The target was the small ribosomal subunit protein bS16 from the Patescibacteria group: MTIIRLTRVGRRNQPFFRVVVTEKSRSTKSKVLEIVGSFNPRDRTKSLVLKKERILYWISKGSQVSDTVHNLLISGGVLTGSKRRVTPKTLKKKKGTVVAAPTKSEKQA

The starting design was a 90-residue helical minibinder: SEDRYYLDVLFTLLNQFAEYIQDGEGDIDEMLDFFKWLRNELKKMKSKFLKKLLNLTVYIISEIKRLGDLEKIYKFFMKVRDFLEPIVNQ

Predicted complex (target, then binder):
């Protein structure tokens, strides 16, 4: 099953997001199947770029859409209807898997 | 408006990084990169409202560093999001 979500790209001082379609793999090394947009809050004139036809195609094939991307699609005019009423489900409800062990390394006194 | 734009950016970042933590993909350095960028942008602004957002963003950065734990950071993001939600909606 695929999902449309944001991935972190860029480095250093100017990171931004791409809107991508990925396989919903157990592996943390999920492959990007297609880049369907970008969200760059640094570029206020063109902060959100969406490939509407490609996004609608993947949704029609049964792709899932993350809650944040869903809201961006409404903001960008790809979807109509519901607003930002998204209340994320908590970790406890859908989390059958444990969170990956967080690092505590940076607190090296 | 500038006030709305940056409010929406902050709200989007909080939601997205909370989702990364839920998915087991949280990365503290990446969170800091985005919030530090936002802080620097807000420092350029003169609006009273954006100055409040600046103070909140500085506080978010400090709390991420202090907590250092993804589960605690997630709970903190959800609290800030709950605080912002009425403002974002109206």
């Amino acid at each position: 099953m695929t999902i449309i979500r944001l991935t972190r790209v860029g480095r250093r001082n100017q990171p931004f997001f791409r809107v991508v379609v990925t396989e919903k793999s157990r592996s943390t090394k999920s492959k990007v199947l297609e880049i369907v947009g970008s969200f760059n809050p640094r570029d206020r004139t063109k902060s959100l770029v969406l490939k509407k036809e490609r996004i609608l195609y993947w949704i029609s094939k049964g792709s899932q859409v993350s809650d944040t991307v869903h809201n961006l699609l409404i903001s960008g005019g790809v979807l109509t209807g519901s607003k930002r009423r998204v209340t994320p489900k908590t970790l406890k409800k859908k989390k059958g898997t444990v969170v990956a062990a967080p690092t505590k390394s940076e607190k090296q006194a | 408006s500038e006030d709305r734009y940056y409010l929406d950016v902050l709200f989007t970042l909080l939601n997205q990084f909370a989702e990364y933590i839920q998915d087991g993909e949280g990365d503290i350095d990446e969170m800091l990169d985005f919030f530090k960028w936002l802080r620097n942008e807000l420092k350029k602004m003169k609006s009273k409202f954006l100055k409040k957002l600046l103070n909140l963003t500085v506080y978010i950065i400090s709390e991420i560093k202090r907590l250092g734990d993804l589960e605690k950071i997630y709970k903190f993001f959800m609290k800030v999001r709950d605080f912002l939600e009425p403002i974002v909606n109206q």

The binder's first helix lay across the target's L6, F17, F39 and P41 and reached the helix carrying D67 and T68. Its second helix met the target's R8, P15 and R42, and its fourth touched L91 in a long, basic stretch of target loop. All structures here were predicted, and the changes in binding came from a computational assessment of those structures, with nothing measured. Each design was made from the best one so far, the parent.

Once E to S at position 19 was introduced in the first helix, the binder was predicted to bind more weakly. The glutamate had hydrogen-bonded to the backbone and side chain of the target's T68, and serine held no steady contact. Those bonds apparently outweighed any repulsion from the target's nearby D67.

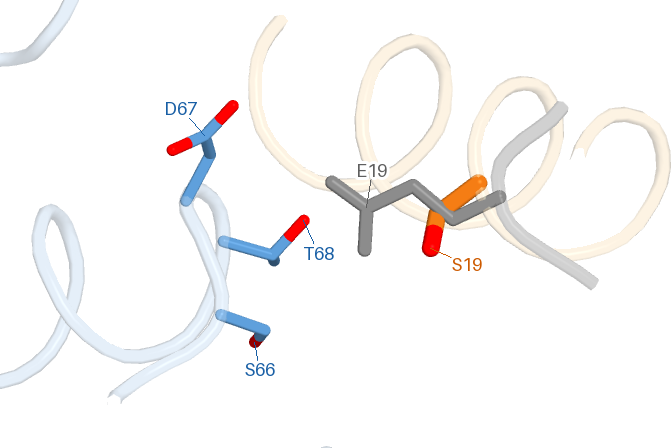
E to S at position 19, with the old side chain gray, the new one orange and the target's S66, D67 and T68 blue. Dashes in these pictures mark polar contacts in a single prediction; the discussion ignores those that don't recur across predictions.

The swap of Q to F at position 16 was neutral for predicted affinity. The ring kept glutamine's contacts with the target's L6 and F17 and reached R8. But the pose shifted, and the binder's Y20 lost its hydrogen bond to the backbone of target L6, so gains and losses may have cancelled.

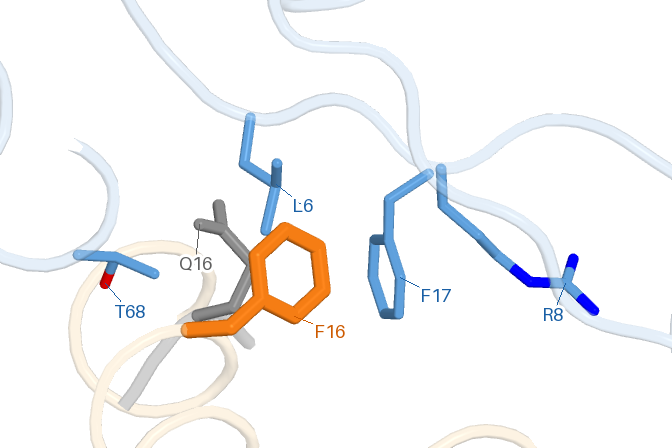
Q to F at position 16, beside the target's L6, R8, F17 and T68.

With F to D at position 11 and D to W at position 27, modelled binding trailed the parent's. The binder's F11 had only grazed the target's R84, and neither new residue made steady contact. The pose moved, taking the binder's Q16 and Y20 off the target's F17, though either swap could have been responsible.

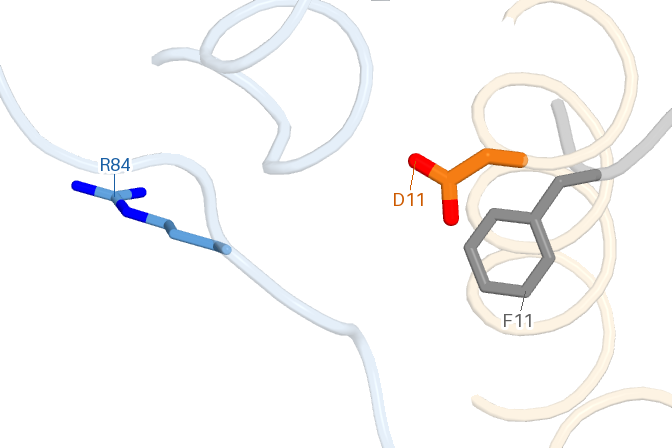
F to D at position 11, near the target's R84.

Once F to Y at position 11 and Q to Y at position 16 went in, predicted binding was neither tighter nor weaker. The binder's Y11 hydrogen-bonded to the target backbone at R84 and R85, while its Y16 rested against target L6 and F17. The pose shifted again, costing the binder's E25 its salt bridge to target R5. The starting design remained the parent.

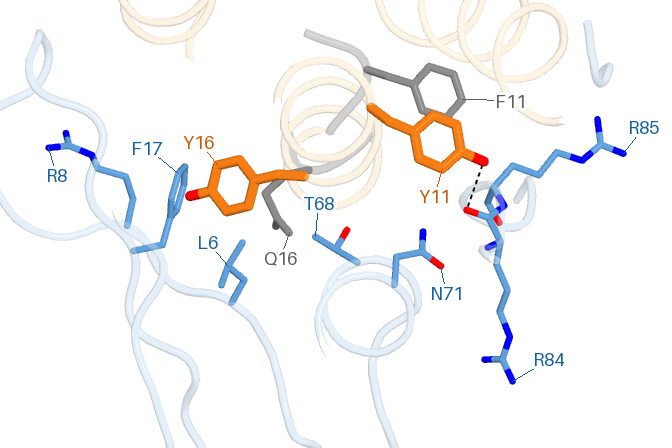
F to Y at position 11 and Q to Y at position 16, among the target's L6, F17, T68, R84 and R85.

The swap of E to Y at position 85, in the fourth helix, enhanced predicted affinity. Glutamate had found no steady partner, whereas tyrosine lay against the target's R84 and R85 and hydrogen-bonded to the backbone of K83. The binder's N15 and E19 also picked up target V86. Aromatic rings sit well against arginine, which probably helped secure this loop. This design became the parent.

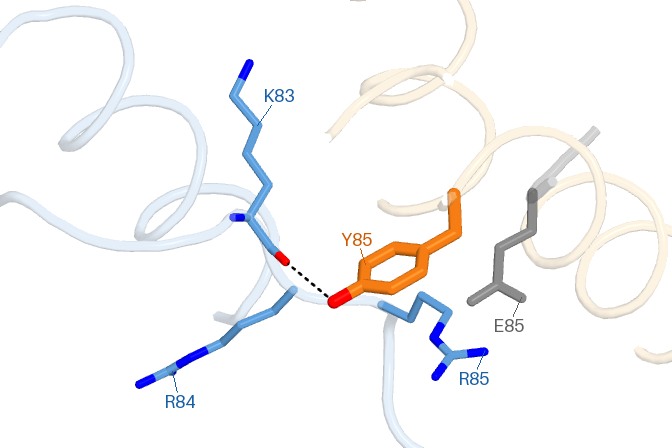
E to Y at position 85, with the target's K83, R84 and R85.

Computed binding with E to W at position 25 fell behind the new parent's. In the loop after the binder's first helix, glutamate had formed a salt bridge with the target's R5. Tryptophan merely brushed the target's R26 and S27, seemingly a poor exchange for a charge pair.

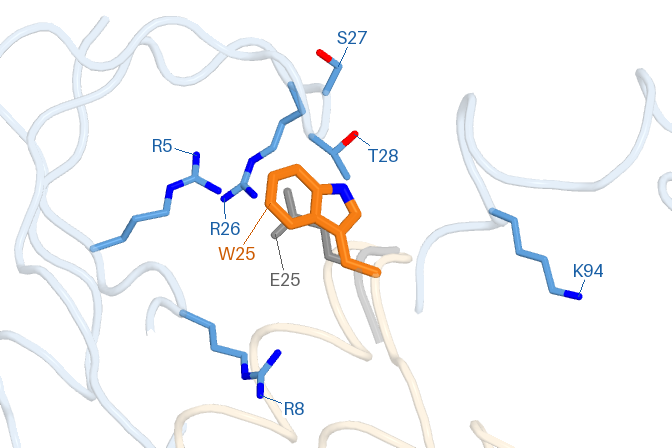
E to W at position 25, near the target's R5, R26, S27 and T28.

Once E to R at position 19 was introduced, the binder became far weaker in the model. Arginine gave up the hydrogen bonds to the target's D67 and T68 and scarcely reached V86. A positive charge beside D67 might look attractive, but arginine cannot accept hydrogen bonds as a carboxylate does, which likely mattered more.

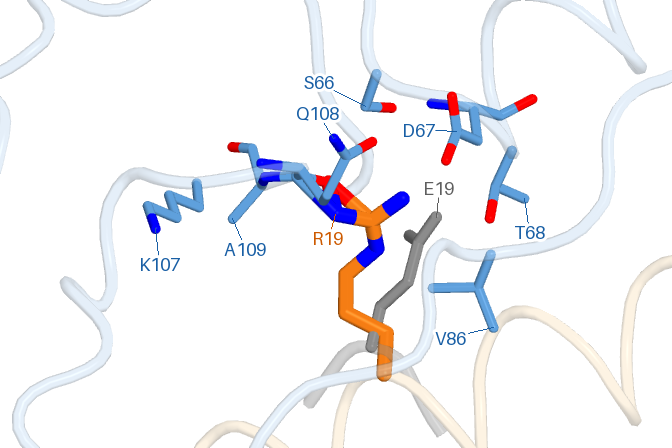
E to R at position 19, with the target's D67, T68 and V86.

The swap of F to N at position 34, in the second helix, raised predicted affinity. Phenylalanine had leaned on the target's P15 and F17, while asparagine hydrogen-bonded to its R8. Next door, the binder's D33 gained a bond to the backbone of target N13. A polar partner for the arginine seemed worth more than the lost hydrophobic contact, and N34 joined Y85 in the parent.

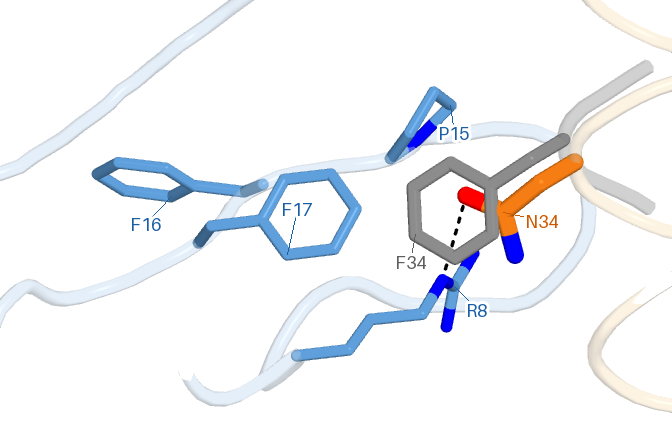
F to N at position 34, beside the target's R8, P15 and F17.

Predicted binding with E to R at position 19, repeated on this parent, lagged far behind. The variant could not be placed on the target with confidence, so there were no new contacts to interpret. The result was consistent with a need for glutamate's bonds to the target's D67 and T68.

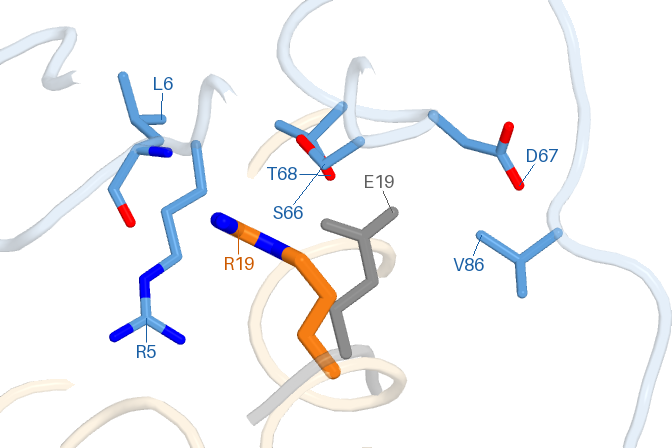
E to R at position 19, laid onto the earlier design's pose beside the target's D67, T68 and V86.

Once W to Y at position 37 was made in the second helix, modelled binding became much weaker. Tyrosine still met the target's P15 and R42 but lost P41, and the binder's N34 let go of target R8. The broader indole was probably needed to span both prolines.

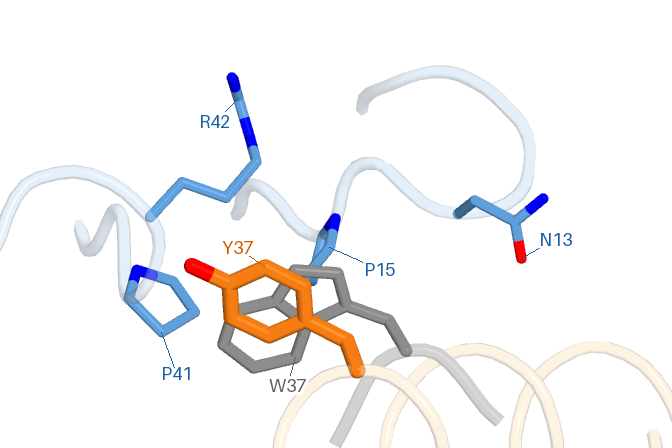
W to Y at position 37, with the target's P15, P41 and R42.

The swaps of F to Y at position 11 and L to F at position 13 together enhanced predicted affinity. Tyrosine kept phenylalanine's contact with the target's R84 and R85 and added hydrogen bonds to their backbone. Leucine had touched only the target's F17, while the larger ring also reached P15 and P41. Neither swap was tested alone, so the credit stayed with the pair, and both were carried forward.

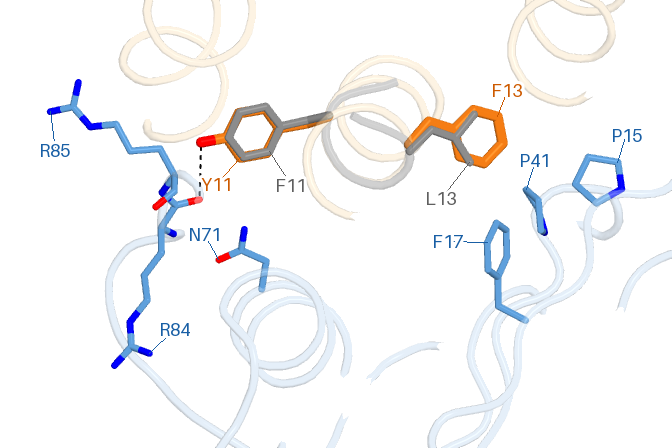
F to Y at position 11 and L to F at position 13, with the target's P15, F17, P41, R84 and R85.

With E to Q at position 2 and R to M at position 81, computed binding resembled the parent's. Glutamine touched the target's R44 without the former salt bridge, and methionine lay against target R85 and V86 without arginine's hydrogen bond to the backbone. New contacts, such as binder M78 with target P88, may have compensated. Neither swap was kept.

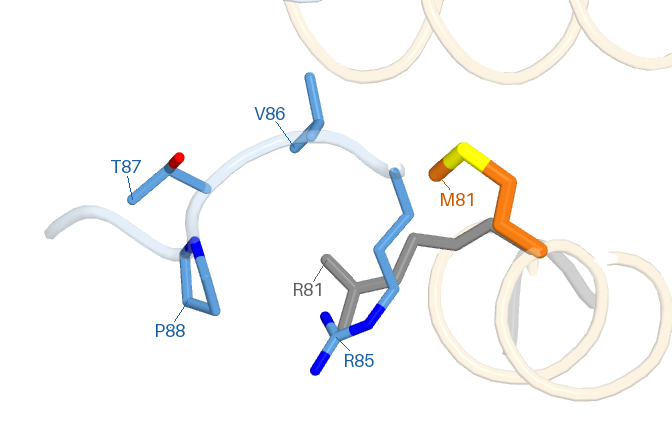
R to M at position 81, near the target's R85, V86 and P88.

Once E to D at position 19 and L to M at position 70 were introduced, the binder was predicted to be weaker. Aspartate kept the charge and the bond to the target's T68 side chain but lost the backbone of D67 and T68, presumably for lack of reach. Methionine lost leucine's contact with target K94, so the blame could not be assigned.

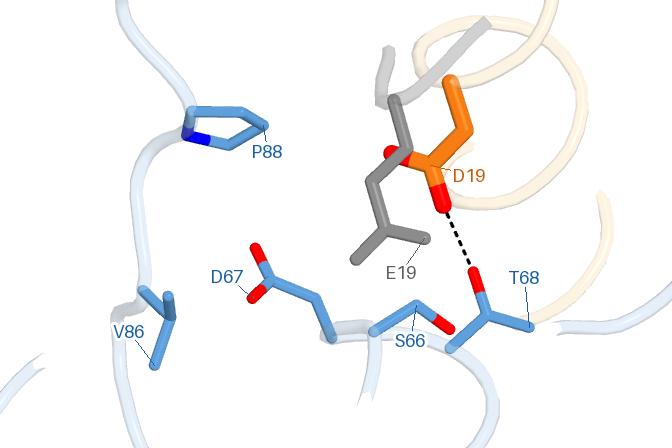
E to D at position 19, beside the target's D67, T68 and V86.

The swap of N to L at position 34 reduced predicted affinity. Leucine, similar in size, touched the target's R8, P15 and F17 but could not hydrogen-bond to the arginine. As with phenylalanine earlier, this suggested that the position favored polarity over hydrophobic coverage.

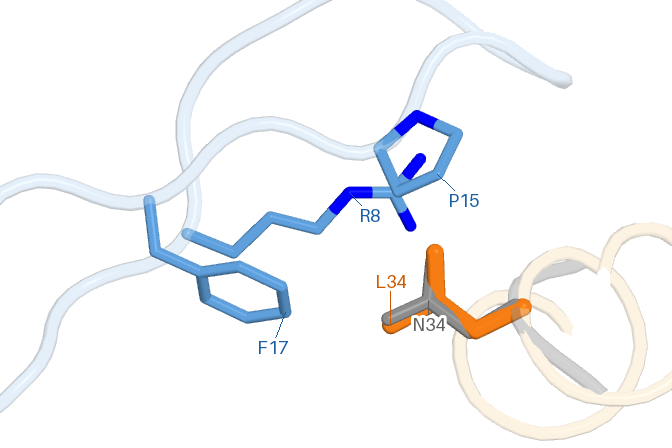
N to L at position 34, with the target's R8, P15 and F17.

Modelled binding with D to E at position 33 trailed the parent's. The salt bridge to the target's R8 and the contact with R12 survived, but the bond to the N13 backbone did not, and the binder's Y11 came away from target R85. The extra methylene apparently spoiled the geometry.

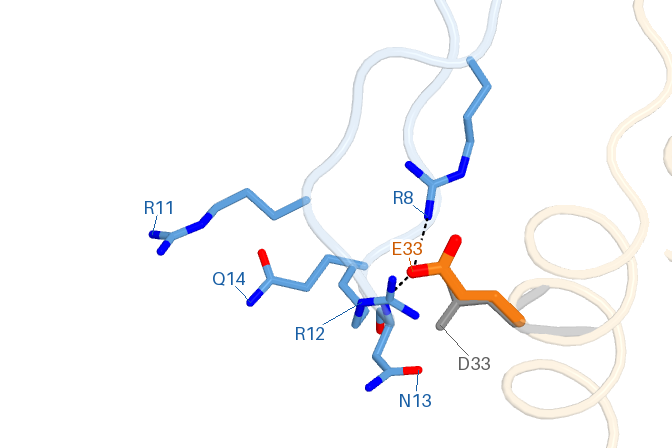
D to E at position 33, beside the target's R8, R12 and N13.

Once V to A at position 9 and Y to W at position 74 went in, predicted binding weakened. Alanine lost valine's contact with the target's P41. Tryptophan kept target L91 and added P88, but gave up tyrosine's hydrogen bond to the K89 backbone. Either loss could have contributed, and the parent stood.

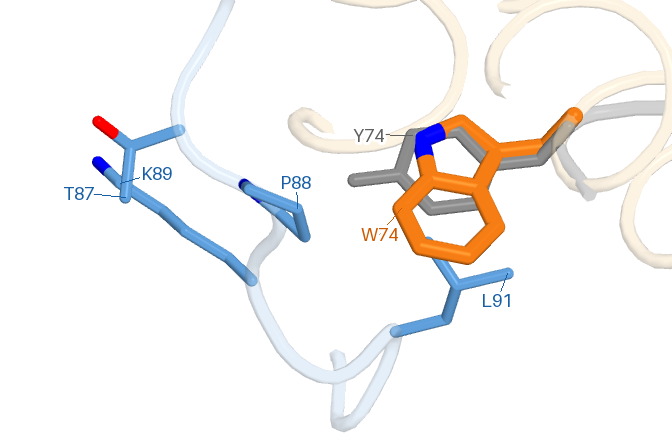
Y to W at position 74, near the target's P88, K89 and L91.

The best design carried Y11, F13, N34 and Y85, had a confidently modelled interface, and was predicted to bind far better than the start: SEDRYYLDVLYTFLNQFAEYIQDGEGDIDEMLDNFKWLRNELKKMKSKFLKKLLNLTVYIISEIKRLGDLEKIYKFFMKVRDFLYPIVNQ

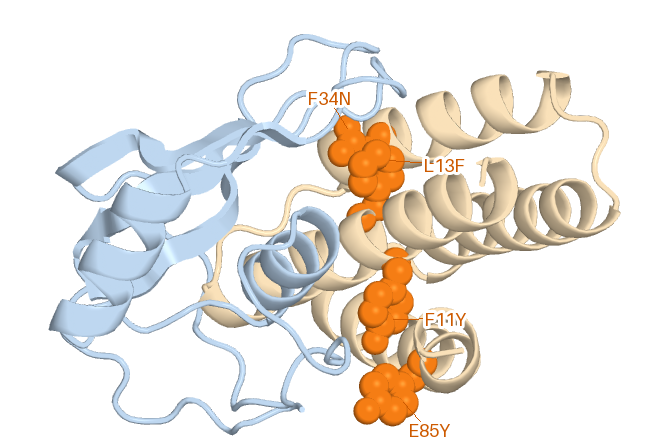
The whole final complex, with the target pale blue, the binder pale orange and the side chains that differ from the start as orange spheres.

For this target, the predictions favored aromatic rings over the prolines and along the basic loop. The binder's W37 and F13 covered the target's P15 and P41, while its Y85 and Y11 lay against the target's R84 and R85, although F13 and Y11 showed a gain only together. They also favored polar side chains of particular lengths: glutamate at binder position 19 for the target's D67 and T68, aspartate at 33 for its R8 and N13, and asparagine at 34 for its R8.

The swaps to avoid most, by the same predictions, were arginine at 19 and tyrosine at 37, followed by serine at 19, tryptophan at 25, glutamate at 33 and a hydrophobic residue at 34. Matching the target's charges was an unreliable guide by itself, and the favored polar side chains were often those that could also hydrogen-bond to its backbone.